User: The target is a DUF1127 domain-containing protein from Rhodobacterales.

Target sequence: MTATRSHSRLDVFLEAGRRFLQQKRADAQEAIARYKVYSATKAELSSLSDRSLRDLGIPRSSIRRLALEAAYGL

Starting nanobody, numbered sequentially along the chain: QVQLVESGGGLVQAGGSLRLSCAASGYNFEILIGGWFRQAPGKEREGVAAMIISNGRTLYADSVKGRFTISRDKGKNTVYLQMDSLKPEDTATYYCAAIVLDPYGIIRFQWGQGTQVTVSS

Predicted structure:
Amino acid sequence: MTATRSHSRLDVFLEAGRRFLQQKRADAQEAIARYKVYSATKAELSSLSDRSLRDLGIPRSSIRRLALEAAYGL
Amino acid sequence: QVQLVESGGGLVQAGGSLRLSCAASGYNFEILIGGWFRQAPGKEREGVAAMIISNGRTLYADSVKGRFTISRDKGKNTVYLQMDSLKPEDTATYYCAAIVLDPYGIIRFQWGQGTQVTVSS
């Protein structure tokens, strides 16, 4: 059979549903990954000496913001 | 494991220029924040410049503002330090330092081995 409609409407619907669920799982995994980047970056910046932070002009109060920028591209 | 590899150091006359490179070796590493530190003999290590790679925000020590420029490549695995108008007091071992994301999802602070910059008068 060489008909131009080789896919049933059910097949198309099921494929769209599968892609939707795959997308939602990927979105959740990305959000978790971004938060881990933020959290670990904040920890690493917080562990820098006062001398290092002063030399680079980084007040400790800005560490959270810089970690957000690193993780989320703000 | 990830390693940071510096290059571009050397001997240069005062007023000259050098360009340092720092590359994260390996596959699928990403630099999140890259920076440069330096240490002259008998002195404490000091911060020179840093960049948040995702948005390009730069931070500089007052002693190098207007003379040094930190930059990045599009691949997020190499950071550069362009050093212009070099002075003898810039003579030091320059270390790349970075917060890196490895292909296993681990984030760590990493140092390079250092490259010597010597500025003669």

Advisor: All structures and binding changes here come from a computer model's assessment of predicted interfaces, not from measurements.

User: The first step mutates the nanobody's leucine 59 to serine in CDR2 and isoleucine 107 to leucine in CDR3. Leu59 rests on target Ile58, and Ile107 on target Val37 and Ala40. What happens?

Advisor: Computed binding goes down, so the starting design remains the parent. No reliable pose emerges. Serine may give up a hydrophobic contact, but the mutations' effects can't be separated.

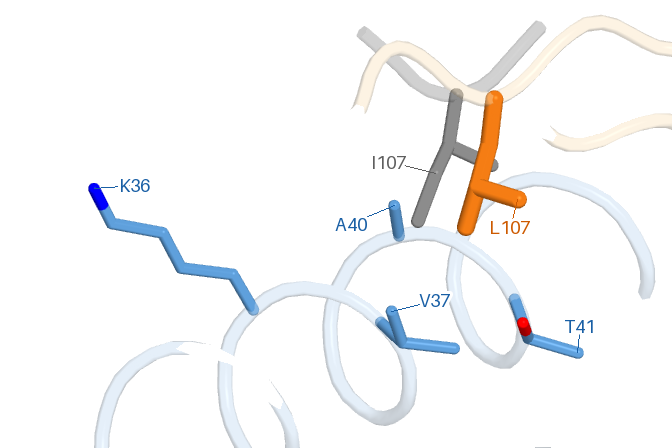
Isoleucine 107 to leucine near target Val37 and Ala40, with the old side chain gray, the new one orange and target residues blue. The close-ups each come from a single predicted structure, whose polar contacts are dashed; some don't hold up in repeat predictions, and the text doesn't count them.

User: What about isoleucine 52 to asparagine with leucine 59 to valine? In CDR2, Ile52 lies against target Leu66, Glu69 and Ala70, while Leu59 meets target Ile58.

Advisor: The pair is expected to reduce affinity and is dropped. The pose is uncertain, though a polar amide seems poorly suited to the greasy surface of target Leu66 and Ala70.

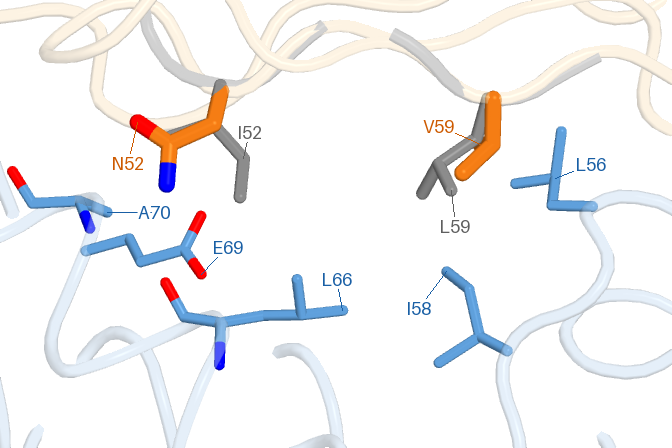
Isoleucine 52 to asparagine and leucine 59 to valine, overlaid on the parent's pose, near target Ile58, Leu66 and Ala70.

User: And leucine 59 to valine alone, at that same contact with target Ile58?

Advisor: The modelled interaction gets weaker, so Leu59 stays. There is no dependable pose, but valine may be too short to reach its partner.

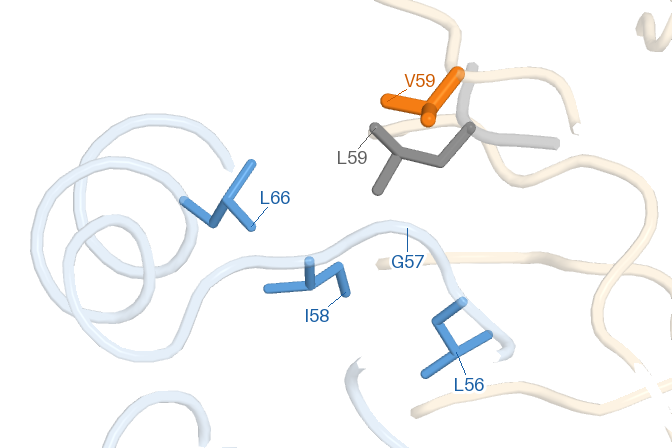
Leucine 59 to valine near target Leu56, Ile58 and Leu66.

User: Next come serine 54 to threonine and phenylalanine 109 to tyrosine. Ser54, in CDR2, hydrogen-bonds to the backbone of target Glu69 and touches target Ala70. Phe109, in CDR3, leans on target Leu48.

Advisor: This is expected to be a weaker binder, and the parent stands. Either added group, methyl or hydroxyl, might crowd the interface, but the placement is too uncertain to tell.

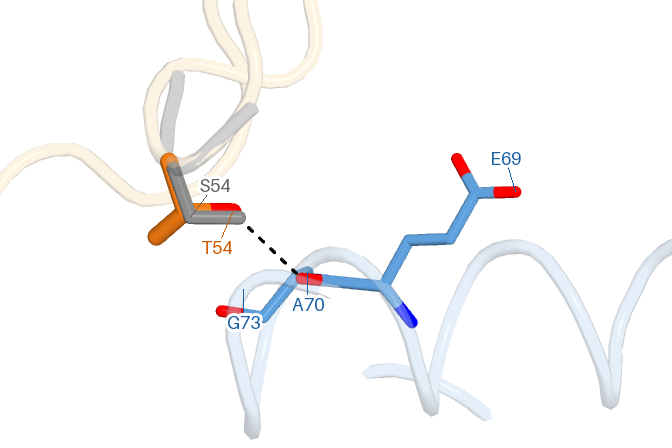
Serine 54 to threonine near target Glu69, Ala70 and Gly73.

User: Suppose phenylalanine 109 to tyrosine comes with leucine 32 to phenylalanine? Phe109 meets target Leu48, and Leu32, in CDR1, meets target Val37.

Advisor: Computed binding falls, and neither is kept. No trustworthy pose appears. Tyr109 is common to this loss and the previous one, which makes it a suspect, although it is never tested alone.

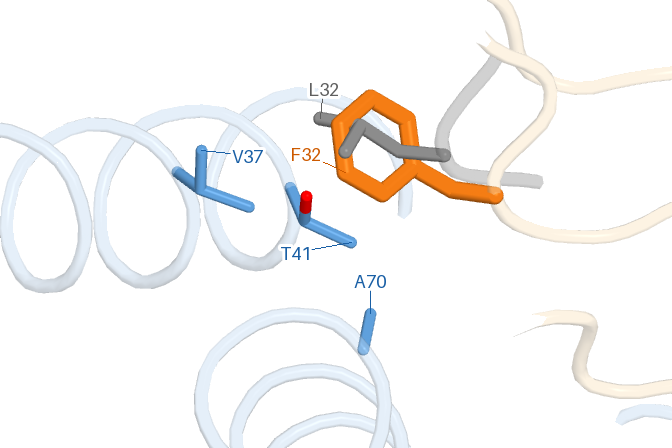
Leucine 32 to phenylalanine near target Val37, Thr41 and Ala70.

User: How about glycine 34 to serine and phenylalanine 109 to methionine? Gly34, in CDR1, has no consistent target contact, while Phe109 sits against target Leu48.

Advisor: Together they are expected to enhance affinity, and this becomes the parent. Met109 keeps the contact with target Leu48, lies against target Glu44 and hydrogen-bonds to it through the backbone. In the nanobody's framework, Phe37 reaches target Leu48, Glu44 rests against target Arg51, and Glu46 forms a salt bridge with that arginine. Flexible methionine may let the surfaces settle closer. Ser34 makes no lasting contact but could contribute indirectly.

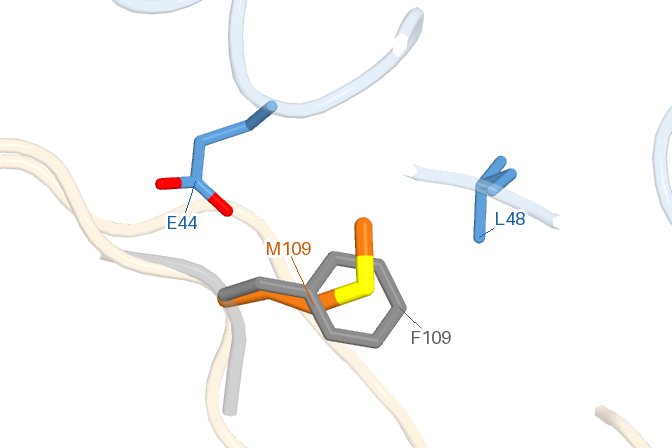
Phenylalanine 109 to methionine near target Glu44 and Leu48.

User: Now serine 54 to isoleucine and leucine 59 to serine. Ser54 bonds to the backbone of target Glu69, and Leu59 touches target Ile58.

Advisor: The modelled interaction gets much weaker, so both are discarded. The pose is unresolved. Plausibly, isoleucine is too bulky for position 54, while serine leaves target Ile58 without a nonpolar partner.

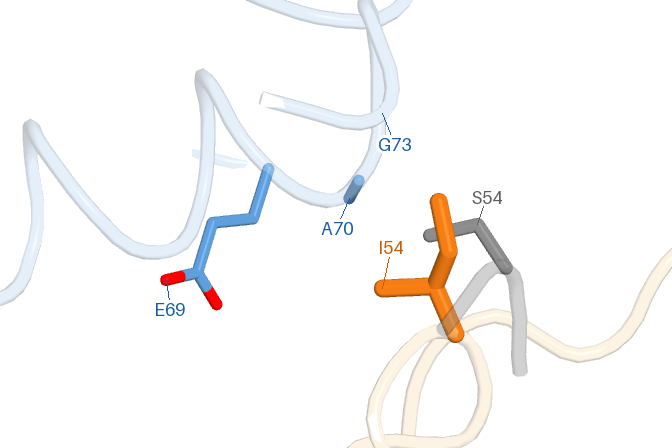
Serine 54 to isoleucine near target Glu69, Ala70 and Gly73.

User: What of arginine 108 to asparagine and methionine 109 to isoleucine, in CDR3? Arg108 only grazes target Glu44, while Met109 engages target Glu44 and Leu48.

Advisor: Affinity is expected to drop, leaving the parent unchanged. The model cannot place this variant with confidence. Branched isoleucine may fit less easily than methionine, and losing a positive charge near a glutamate could also matter.

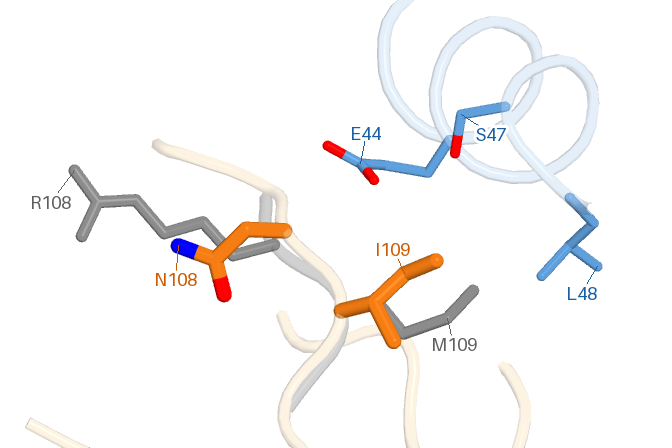
Methionine 109 to isoleucine and arginine 108 to asparagine near target Glu44, Ser47 and Leu48.

User: What does isoleucine 107 to valine do? Ile107 sits on the target helix at Val37 and Ala40.

Advisor: Computed binding goes up sharply, making this the new parent. Val107 touches the same residues, while the nanobody's Leu32 shifts from target Val37 to Ala70. Those contacts don't explain so large a gain, though a smaller side chain may sit more comfortably against the helix.

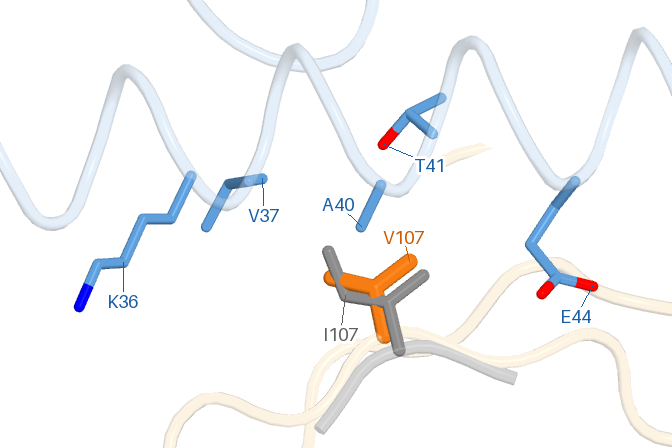
Isoleucine 107 to valine near target Val37, Ala40 and Thr41.

User: And isoleucine 52 to methionine, where Ile52 meets target Leu66, Glu69 and Ala70?

Advisor: It is expected to be a weaker binder, so Ile52 stays. Methionine retains those partners, but the nanobody's Glu30 loses its salt bridge to target Arg34, Leu32 leaves target Ala70, and Arg57 leaves target Leu66. The longer chain may nudge the surrounding loops out of position.

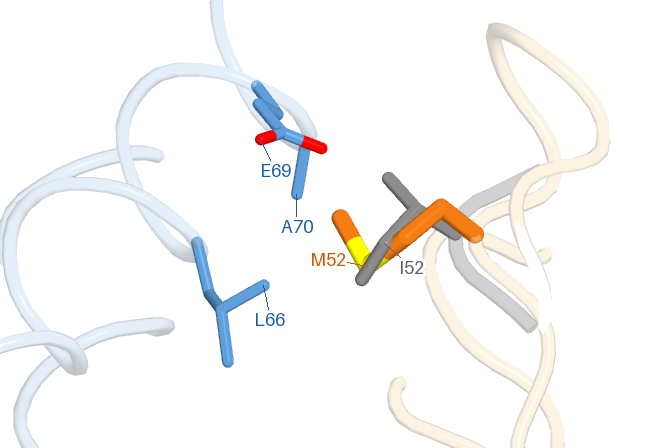
Isoleucine 52 to methionine near target Leu66, Glu69 and Ala70.

User: Take isoleucine 52 to valine with asparagine 55 to tyrosine. Ile52 covers target Leu66, Glu69 and Ala70, and Asn55, also in CDR2, hydrogen-bonds to target Glu69.

Advisor: The modelled interaction weakens, and the parent holds. The nanobody's Val52 and Arg57 both lose target Leu66. Tyr55 lies against target Glu69 and Leu74 without the hydrogen bond. Leu32 regains target Val37 and Ser54 bonds to the backbone of target Ala70, but that apparently fails to compensate.

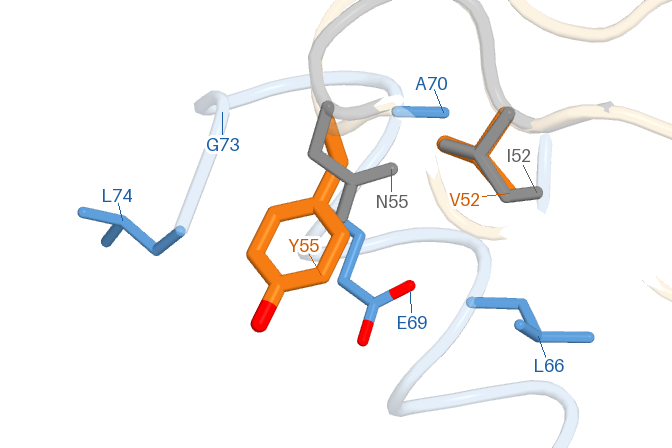
Isoleucine 52 to valine and asparagine 55 to tyrosine near target Leu66, Glu69 and Leu74.

User: What about leucine 32 to asparagine? Leu32 currently touches target Ala70.

Advisor: That is expected to reduce affinity and isn't carried forward. Asn32 still touches target Ala70 and adds a hydrogen bond to target Thr41, while the nanobody's Arg57 slips off target Leu66. The new bond probably doesn't repay the cost of taking an amide out of water.

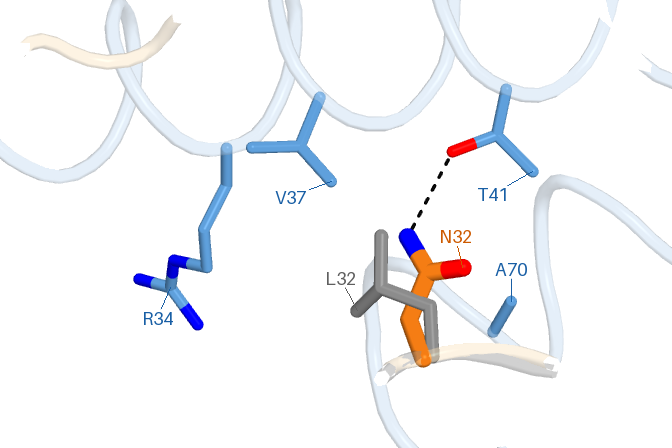
Leucine 32 to asparagine near target Val37, Thr41 and Ala70.

User: This step pairs isoleucine 33 to asparagine with leucine 101 to alanine. Ile33, in CDR1, contacts target Leu45 and Ala70. Leu101, in CDR3, contacts target Val37.

Advisor: Computed binding drops steeply, so both are rejected. No convincing pose is found. Each mutation removes hydrophobic surface facing the target helices, which likely matters, though their shares are unknown.

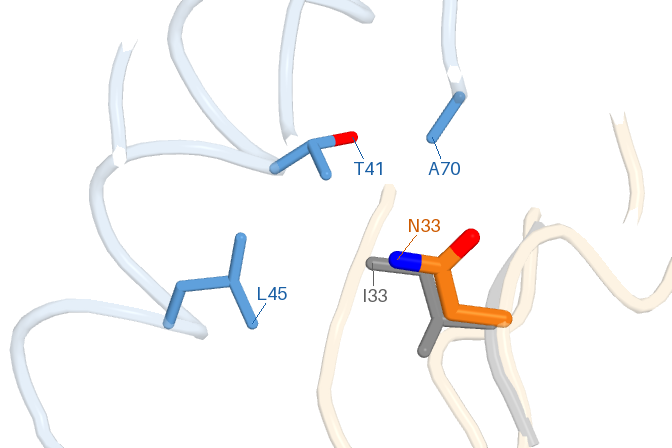
Isoleucine 33 to asparagine, overlaid on the parent's pose, near target Thr41, Leu45 and Ala70.

User: And arginine 57 to histidine with leucine 59 to phenylalanine? Arg57, in CDR2, forms a salt bridge with target Glu69, touches target Leu66 and lies near the like-charged target Arg65. Leu59 meets target Ile58.

Advisor: Computed binding is about the same, so the parent is retained. His57 hydrogen-bonds to target Glu69, and Phe59 spreads across target Leu56, Ile58 and Leu66. Broader hydrophobic contact may offset the lost salt bridge.

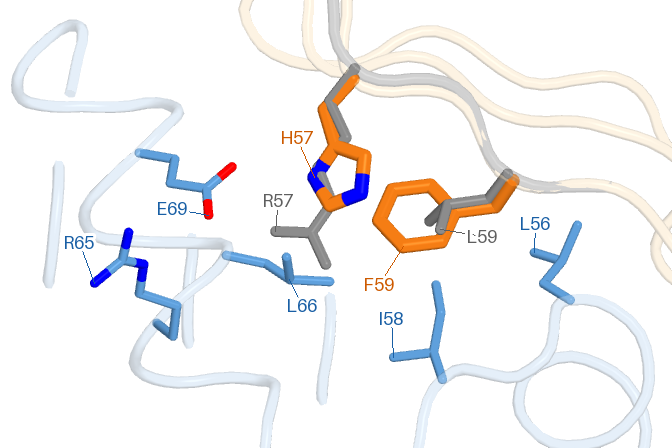
Leucine 59 to phenylalanine and arginine 57 to histidine near target Ile58, Leu66 and Glu69.

User: How do alanine 50 to glycine and isoleucine 99 to glutamine fare? Ala50, in CDR2, touches target Leu56. Ile99, in CDR3, lies along target Thr41, Glu44 and Leu45.

Advisor: The result is expected to be a far weaker binder and is set aside. Its pose is unreliable. Glycine may leave a gap and loosen the backbone, while glutamine would bring a polar group beside target Leu45.

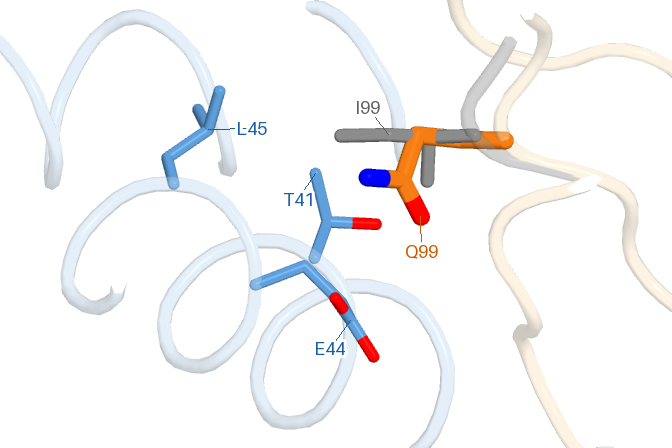
Isoleucine 99 to glutamine near target Thr41, Glu44 and Leu45.

User: Next are isoleucine 52 to leucine and arginine 57 to tyrosine. Both original residues touch target Leu66 and Glu69, Arg57 using a salt bridge for the latter, and Ile52 also reaches target Ala70.

Advisor: The pair is expected to reduce affinity greatly, so nothing changes in the parent. Leu52 loses target Ala70, Tyr57 keeps only target Leu66, and the nanobody's Asn55 loses its hydrogen bond to target Glu69. Stripping that glutamate of polar partners is a plausible cost.

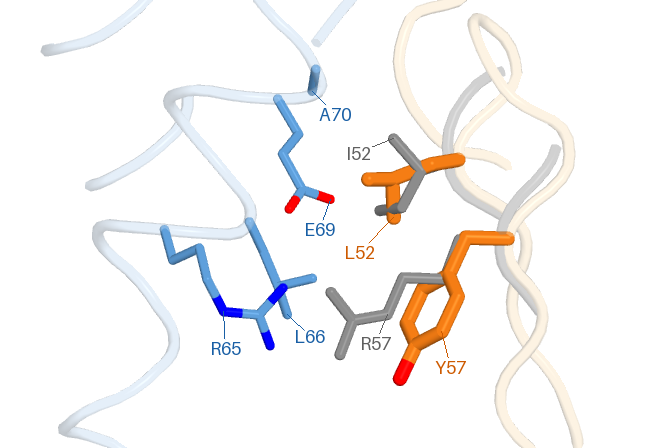
Isoleucine 52 to leucine and arginine 57 to tyrosine near target Leu66, Glu69 and Ala70.

User: What if isoleucine 52 to leucine accompanies leucine 59 to valine? Ile52 touches target Leu66, Glu69 and Ala70, and Leu59 touches target Ile58.

Advisor: Computed binding goes down a long way, and neither is adopted. Leu52 misses target Leu66, and Val59 merely brushes target Leu56. The nanobody's Leu32 loses target Ala70, and its Phe37 loses target Leu48 and Ser52. Poorer filling around CDR2 seems to loosen the wider interface.

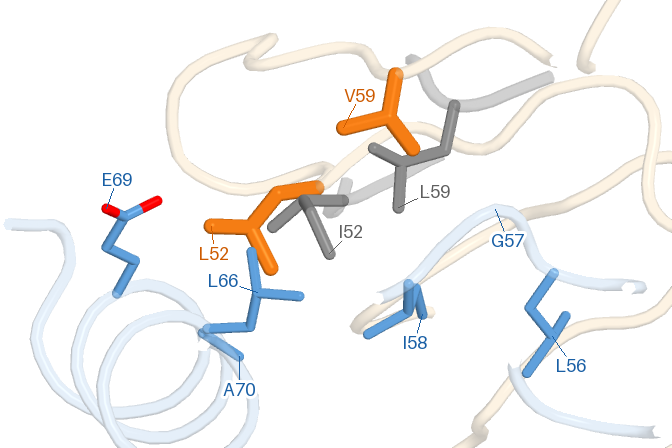
Isoleucine 52 to leucine and leucine 59 to valine near target Leu56, Ile58 and Leu66.

User: Consider serine 54 to alanine with leucine 59 to phenylalanine. Ser54 hydrogen-bonds to the backbone of target Glu69, and Leu59 rests on target Ile58.

Advisor: The modelled interaction gets stronger, and this variant becomes the parent. Phe59 spans target Ile58 and Leu66, while Ala54 only skims target Glu69, Ala70 and Gly73. The nanobody's Leu32 regains target Val37, and Arg57 leaves target Leu66. The ring probably fills the hydrophobic patch better and serine's bond looks dispensable, but neither mutation is isolated.

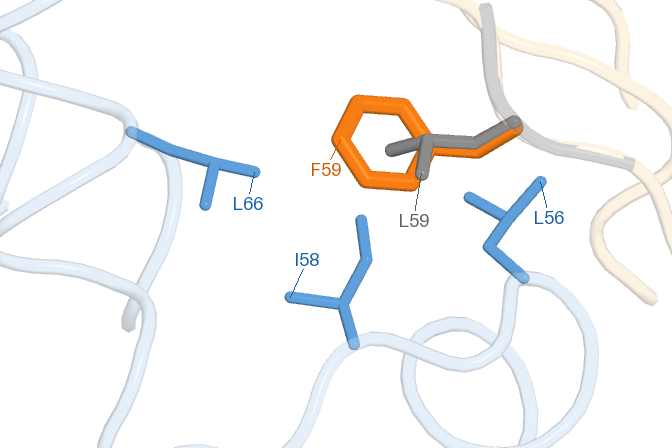
Leucine 59 to phenylalanine near target Leu56, Ile58 and Leu66.

User: What about arginine 57 to asparagine and phenylalanine 59 to isoleucine? Arg57 has its salt bridge to target Glu69, and Phe59 covers target Ile58 and Leu66.

Advisor: This is expected to be a much weaker binder, so the parent stays. Asn57 hydrogen-bonds to target Glu69, and Ile59 touches target Leu56, Ile58 and Leu66. The nanobody's Glu46 gains contact with target Asp55, but its Leu32 loses target Ala70, and its Phe37 loses target Leu48 and Ser52. Giving up both the charge and the ring may shift how the nanobody sits.

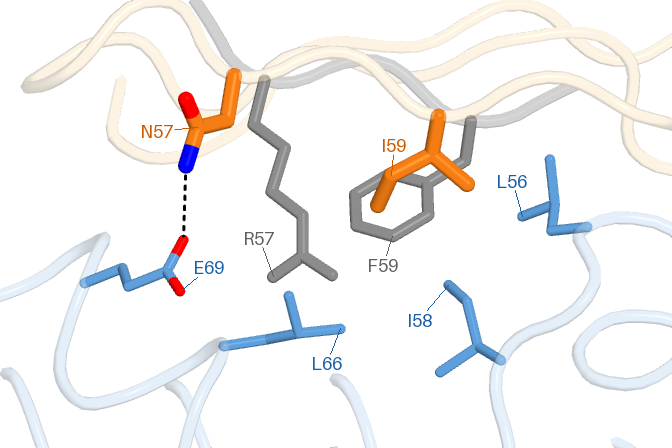
Phenylalanine 59 to isoleucine and arginine 57 to asparagine near target Ile58, Leu66 and Glu69.

User: Which design is best overall?

Advisor: The one carrying Ser34, Ala54, Phe59, Val107 and Met109. It has a confidently predicted interface and is expected to bind far more strongly than the starting nanobody.

Its sequence is: QVQLVESGGGLVQAGGSLRLSCAASGYNFEILISGWFRQAPGKEREGVAAMIIANGRTFYADSVKGRFTISRDKGKNTVYLQMDSLKPEDTATYYCAAIVLDPYGIVRMQWGQGTQVTVSS

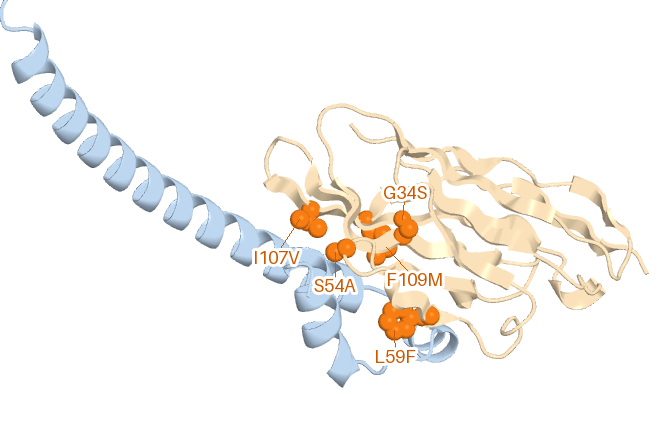
The whole final complex, with the target pale blue, the nanobody pale orange and side chains that differ from the start as orange spheres.

User: So what does this target want from a binder?

Advisor: The predictions favor closely fitted hydrophobic side chains. The nanobody's Leu32, Ile33, Ile99 and Leu101 cover target Val37, Thr41, Leu45 and Ala70, and Ala50 meets target Leu56. Compact valine at 107, facing target Val37 and Ala40, gives the clearest single gain. Isoleucine is preferred at 52, against target Leu66 and Ala70. With the caveat that they arrive in paired mutations, the predictions also favor flexible methionine at 109 by target Leu48, phenylalanine at 59 over target Ile58 and Leu66, and a small residue at 54.

Polar partners complete the modelled interface: the nanobody's Asn55 and Arg57 for target Glu69, Glu30 for target Arg34, Glu46 for target Arg51, and the Gly47 backbone for target Asp55.

The predictions argue against shortening position 59, reshaping Ile52, enlarging position 54, giving up the salt bridge to target Glu69, and putting polar side chains on the hydrophobic patches, even where they gain a hydrogen bond.